Mutations in a minibinder against a bacterial FHA domain-containing protein

The binder covers a group of strands on a bacterial FHA domain-containing protein, together with adjoining loops and the stretch leading to the end of the chain. This surface includes several acidic side chains, with basic and nonpolar ones along the C-terminal tail. The binder is a helical miniprotein of 94 residues that faces the target with helices 2 and 3. Nothing here is measured: the structures are predicted, and the effect of each mutation is inferred from the computed interface.

Target sequence: MSGQLPTDEPVTQGETTQTHEVAKFLRNYHVALVTLEGPGEGENVPVTRLPFIIGRGNQATMIIDNETISRNHAEIRLSADGRLEVLDKGSSNGSFVNGERVTAALIDDGDQIRFGAARFELALEERPQRVPISV

Starting binder: SDEEEDEADLAEARAAARAALRADPTLENFDRVYNQAFAVLAQQMRERERRRLGPEPTAEQERRARESRRRRLREMMRRLHAFMREVFRELRAQ

Folding the sequences together gives this model.
């Protein structure tokens, strides 16, 4: 049995379309944040859903327990053009891409992203095509 | 050298993949193990690359490193996938 839809909420076509595009993107690309400075330094944080919410609050997808991080600090999302984008959510200490403060910015493999005192490298790798396993 | 380090990482990935496939020889687990190995190998290459380049690489150094990493990672994953298919076939023949 495939997943159940909520009985009380209709599924809008726009949200369904975006959900399909996100799933398609994540099947084709491996996405992770590599922690360069801050809590969890050296760790690889997989991004397995979009939007991916960064913050100190308990509703964030990635919780960073650091005073320089706002409760709802930023998110990474898939733009309408199918590219990764970081959006600052009005954070106190800002969000930065390659050293420049941003409100919203497209991001790509190798970009350095900073939220307060926490710094990451975006790892974006296209998954290799595989030869199907024959029965 | 990059080649020696890549070969060591691939050997570890092969051993881990064999063990994981023996524990659960399903196509679903094959995909999970393959994707996890990709993440691990990519992370290991990036870490060594960052240490080699230091804290302030030029844009040209970063571009060349990224291109090398993508090429080497693609090749390593091709080799790992072939190995995993061989192991999977052996397990199914039992």
């Amino acid at each position: 049995m495939s997943g159940q839809l909520p009985t009380d909420e209709p599924v809008t076509q726009g949200e369904t379309t975006q959900t399909h595009e996100v799933a398609k993107f994540l099947r084709n690309y491996h996405v992770a944040l590599v922690t360069l400075e801050g809590p969890g330094e050296g760790e690889n944080v997989p991004v397995t859903r979009l939007p991916f919410i960064i913050g100190r609050g308990n509703q964030a997808t990635m919780i960073i327990d650091n005073e320089t991080i706002s409760r709802n600090h930023a998110e990474i999302r898939l733009s309408a053009d199918g590219r990764l984008e970081v959006l600052d959510k009005g954070s106190s200490n800002g969000s930065f891409v390659n050293g420049e403060r941003v409100t919203a910015a497209l991001i790509d493999d190798g970009d350095q992203i900073r939220f307060g005192a926490a710094r990451f490298e975006l790892a974006l790798e296209e998954r290799p095509q595989r030869v199907p396993i024959s029965v | 050298s990059d080649e020696e380090e890549d070969e060591a990482d691939l050997a570890e990935a092969r051993a881990a993949a064999r063990a994981a496939l023996r524990a659960d020889p399903t196509l679903e687990n094959f995909d999970r193990v393959y994707n996890q190995a990709f993440a691990v190998l990519a992370q290991q290459m990036r870490e060594r690359e960052r240490r080699r380049l230091g804290p302030e690489p030029t844009a040209e150094q970063e571009r060349r490193a990224r291109e090398s990493r993508r090429r080497r990672l693609r090749e390593m994953m091709r080799r790992l996938h072939a190995f995993m298919r061989e192991v999977f076939r052996e397990l199914r023949a039992q």

Each step mutates the current lead, meaning the best design so far, beginning with the starting binder.

1. R50E+R69Q replaces two binder arginines: Arg50 on helix 2, which forms a salt bridge with target Glu121, and Arg69 on helix 3, which pairs with target Asp109 and Glu125. With both mutations, the modelled complex seems more loosely bound, and the starting binder is retained. The variant cannot be placed reliably on the target. Removing two positive charges and adding a negative one beside acidic residues is a plausible cause, though the two effects cannot be separated.

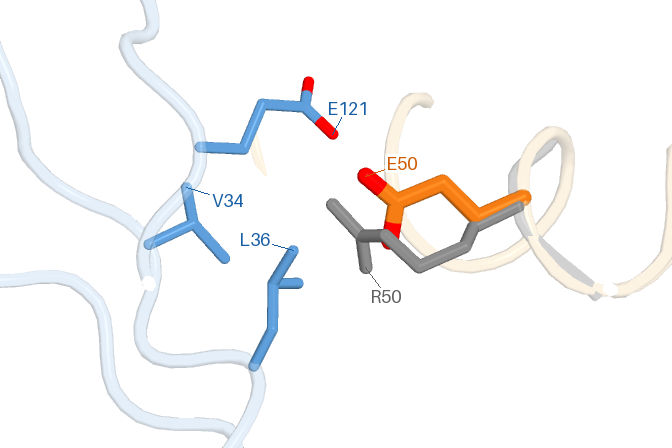
R50E laid onto the earlier pose near target Val34, Leu36 and Glu121, with the old side chain gray, the new one orange and target residues blue. Only one of the repeated predictions is pictured each time, with dashes for its possible hydrogen bonds; the discussion ignores those that don't recur across predictions.

2. N35E+A39L changes helix 2, where Asn35 hydrogen-bonds to target Arg127 and Ala39 only grazes target His30 and Asn44. The prediction flags a possible affinity gain, and both mutations enter the current lead. Glu35 now makes a salt bridge with Arg127, and Leu39 rests against His30. Binder Tyr34 and His81 pick up target Pro128 and Val131 respectively, while binder Gln43 stops packing against Asn44. The charge pair, the larger nonpolar side chain or both may be responsible.

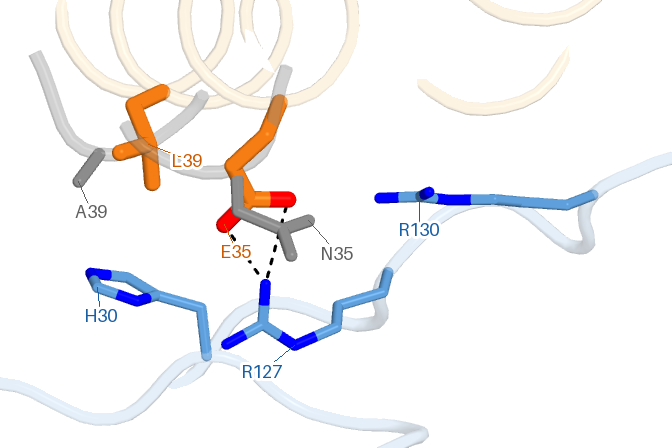
N35E+A39L with target His30, Arg127 and Arg130.

3. F38L removes a helix 2 aromatic ring that lies against target His30 and the run from Glu125 to Pro128. With F38L in place, the binder is predicted to outperform the current lead by a wide margin, and the mutation is carried forward. Leu38 touches only Pro128, but binder Glu35, Leu39 and Arg46 gain packing against target Pro128, Glu125 and Glu121 respectively. Binder Tyr34 loses target Arg130, and binder Arg69 and Leu73 lose Glu125. The smaller side chain may let helix 2 settle more favorably, so a residue with many contacts is not necessarily the best fit.

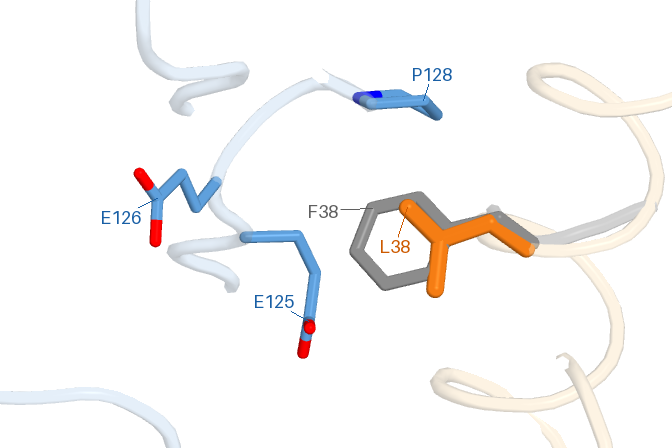
F38L with target Glu125, Glu126 and Pro128, the old binder laid onto the new pose.

4. L27Y alters a helix 2 leucine that leans on target Ile133. Next to the current lead, the variant is expected to bind far worse, and it is dropped. Tyr27 still touches Ile133, so the contacts do not explain the loss, although a bulky ring with a polar tip may fit less comfortably here.

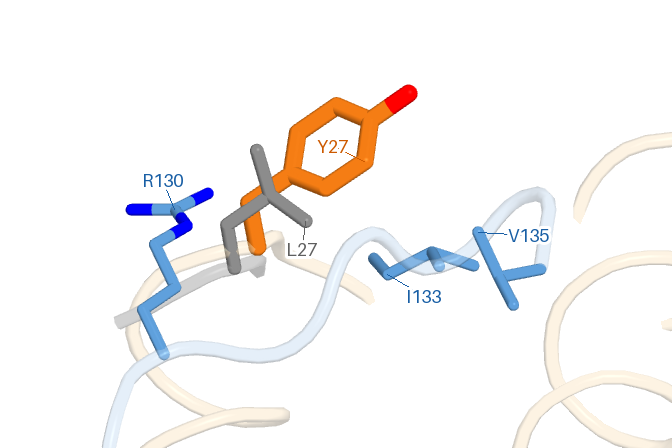
L27Y with target Arg130, Ile133 and Val135.

5. L27I exchanges the same leucine, beside target Ile133, for its isomer. The modelled complex seems about as tightly bound, and Leu27 stays. Ile27 makes no lasting target contact. This suggests that the Ile133 contact contributes little, and that tyrosine's penalty comes from something it adds.

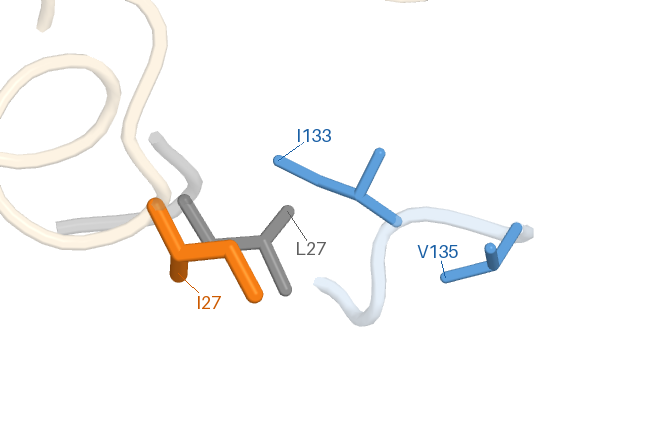
L27I with target Ile133 and Val135.

6. R70Y replaces a helix 3 arginine that, in the current lead, forms a salt bridge with target Asp108. The prediction flags a possible large loss of affinity, so Arg70 is retained. No dependable binding arrangement emerges for the variant. A neutral ring probably cannot stand in for a flexible cation beside this acidic loop.

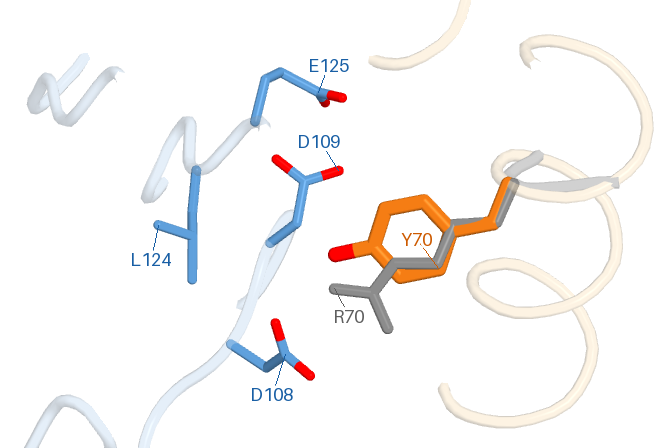
R70Y laid onto the earlier pose, with target Asp108, Asp109, Leu124 and Glu125.

7. R92T changes an arginine near the end of helix 3 that has no persistent contact with the target. With R92T in place, the binder is predicted to fall far short of the current lead, and the mutation is discarded. Thr92 has no such contact either, leaving the result unexplained by the interface. Threonine's modest helix propensity or the lost positive charge might matter.

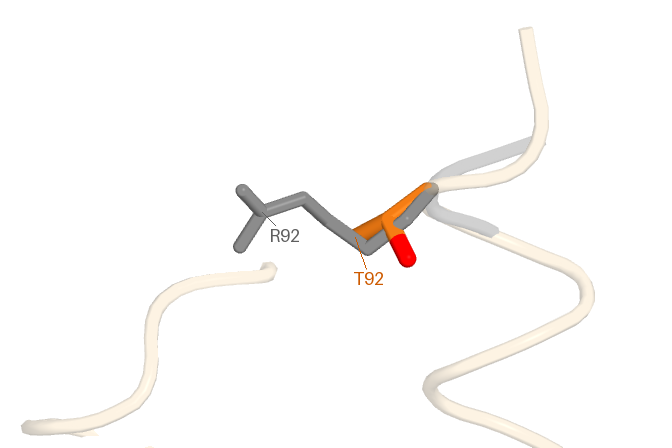
R92T, the old binder laid onto the new pose, with no target residue near enough to draw.

8. L38M revisits binder position 38, where leucine sits against target Pro128. The variant is expected to bind about as well as the current lead, which keeps Leu38. Met38 meets the same proline, so either flexible nonpolar side chain seems to suit a space where phenylalanine fares less well.

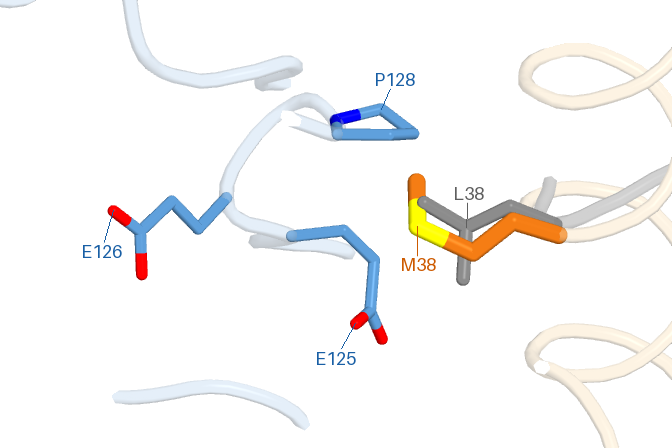
L38M with target Glu125, Glu126 and Pro128.

9. Q43L replaces a helix 2 glutamine that holds no steady contact with the target in the current lead. With Q43L, the computed complex seems much more loosely bound, and Gln43 remains. The variant's position on the target is uncertain, and no lost contact of Gln43 accounts for the result. The site may prefer a polar side chain.

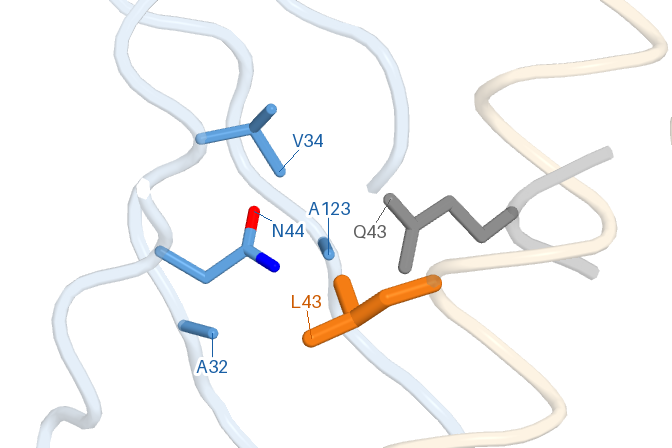
Q43L with target Ala32, Val34, Asn44 and Ala123.

10. E35M replaces the binder glutamate that bridges to target Arg127 and lies against both it and Pro128. The prediction flags a possible affinity loss, and Glu35 is kept. Met35 touches both residues and also reaches target His30, but cannot form the salt bridge. The charge pair appears to be worth more than the added packing.

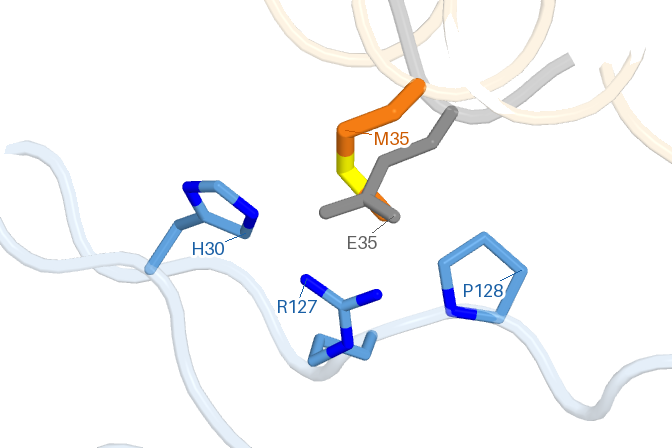
E35M with target His30, Arg127 and Pro128.

11. E62R reverses the charge of a helix 3 glutamate that sits against target Gly110 and Asp111, close to the latter's negative charge. With E62R in place, the binder is predicted to outperform the current lead and takes its place. Arg62 lies against target Asn98 and forms no salt bridge. The gain probably reflects relief of repulsion, perhaps helped by the new contact.

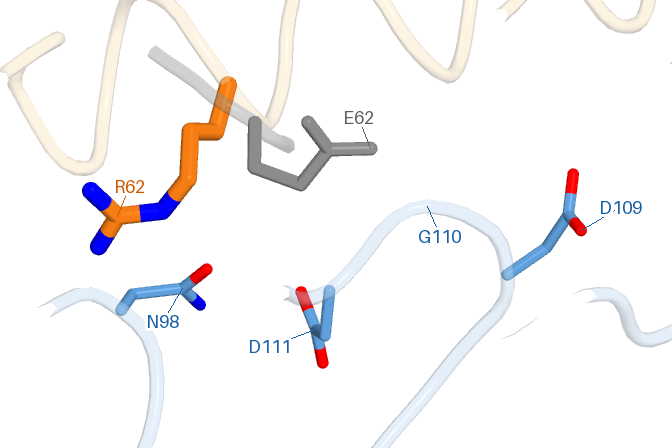
E62R with target Asn98, Asp109, Gly110 and Asp111.

12. Y34K replaces a helix 2 tyrosine that rests on target Pro128. Next to the current lead, the variant is expected to bind much worse, and it is set aside. Lys34 keeps the proline contact and adds a hydrogen bond to the backbone of target Gln129, so the contacts alone give no clear cause. Aromatic rings often pack well against proline, and lysine may be a poor substitute, especially near the tail's arginines.

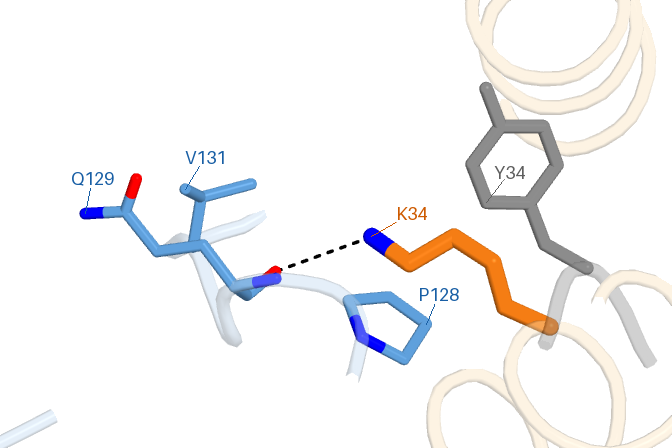
Y34K with target Pro128, Gln129 and Val131.

13. R50Y+R70K changes binder Arg50, which touches target Leu36 and bridges to Glu121, and binder Arg70, which pairs with target Asp108. The modelled complex seems more loosely bound, and neither mutation is adopted. Tyr50 contacts target Gln112 instead. Lys70 shifts to salt bridges with target Asp109 and Glu125 and a hydrogen bond to the Leu124 backbone. Losing the Glu121 pairing is a plausible cost, but neither mutation is tested alone.

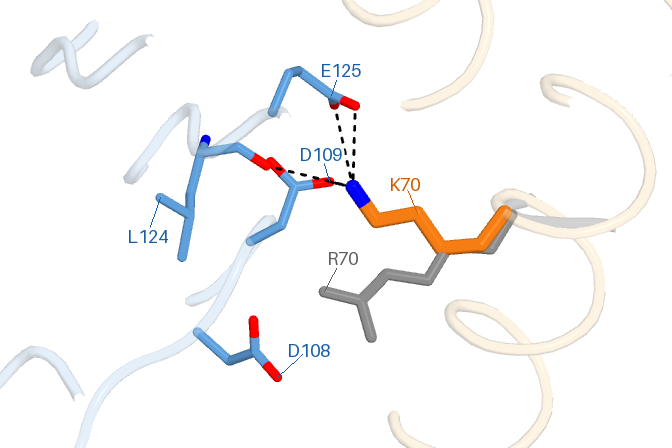
R70K with target Asp108, Asp109, Leu124 and Glu125.

14. R46S shortens a helix 2 arginine that forms salt bridges with target Asp109, Glu121 and Glu125 and lies across Ala123. The prediction flags a possible steep drop in affinity, and Arg46 stays. The variant has no well-defined bound position. Serine lacks both reach and charge, which likely leaves this acidic cluster without its central partner.

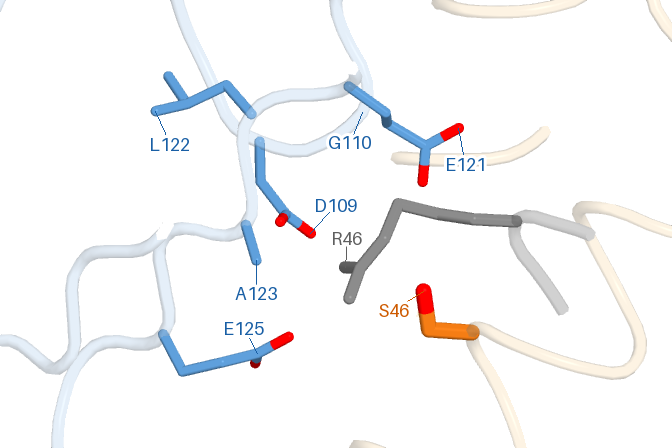
R46S with target Asp109, Glu121, Ala123 and Glu125.

15. R50I changes only binder Arg50, the partner of target Leu36 and Glu121. With R50I in place, the binder is predicted to underperform the current lead badly, and the mutation is rejected. Ile50 preserves the Leu36 contact without the salt bridge, while binder Arg89 gains a hydrogen bond to the backbone of target Ser134. The charge at position 50 seems important, in keeping with both double mutants that remove it.

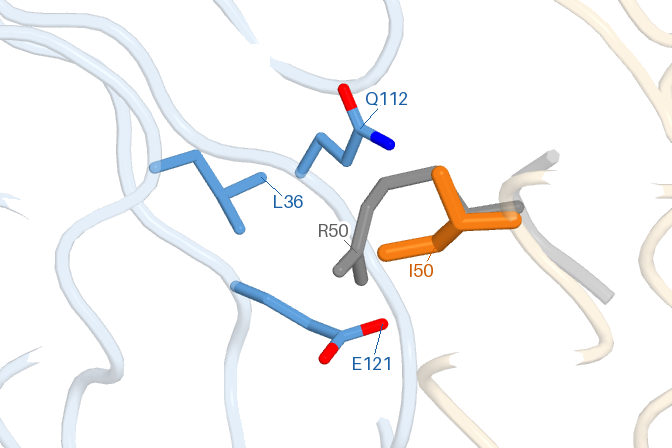
R50I with target Leu36, Gln112 and Glu121.

16. R66Y replaces a helix 3 arginine that bridges to target Asp108 and Asp111 and hydrogen-bonds to the Asp109 backbone. The variant is expected to bind worse than the current lead, so Arg66 remains. Tyr66 touches and hydrogen-bonds to Asp108, while binder Arg70 moves from Asp108 to target Asp109 and Glu125. A neutral hydrogen bond probably replaces only part of what arginine offers these acids.

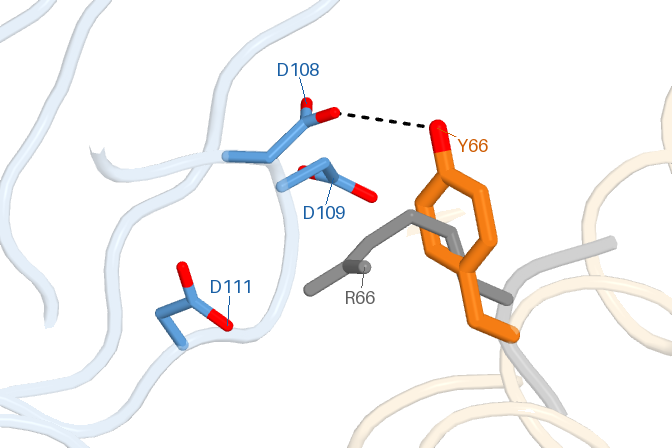
R66Y with target Asp108, Asp109 and Asp111.

The best design overall is the one from step 11, carrying N35E+F38L+A39L+E62R. It is predicted to bind far better than the starting binder, and its interface is modelled with confidence.

Final binder: SDEEEDEADLAEARAAARAALRADPTLENFDRVYEQALLVLAQQMRERERRRLGPEPTAEQRRRARESRRRRLREMMRRLHAFMREVFRELRAQ

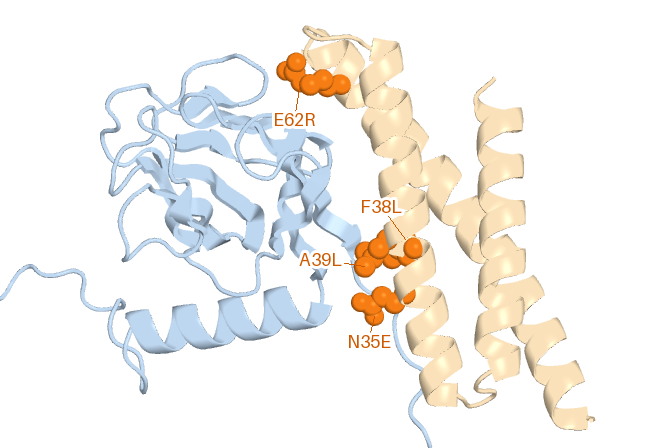
The final complex, with the target pale blue, the binder pale orange and side chains that differ from the start as orange spheres.

Against this target, the predictions favor long, positively charged side chains facing the acidic patch of Asp108, Asp109, Asp111, Glu121 and Glu125. Binder Arg46, Arg50, Arg66 and Arg70 carry this part of the interface, and each has a single replacement that lowers predicted binding. Binder Arg69 joins the network, though it is never tested alone. At nearby position 62, arginine is favored over glutamate.

Along the target's tail, the predictions favor a different chemistry: glutamate at binder position 35 to pair with target Arg127, and tyrosine at 34 with leucine or methionine at 38 to cover target Pro128. Binder Leu39 meets target His30 and Glu125, although its own contribution is not isolated. The choices to avoid are neutral or acidic replacements for the interface arginines, aromatic rings at 27 and 38, and lysine at 34. Leucine at 43 and threonine at 92 are also disfavored, so a position without steady target contacts is not automatically free to change.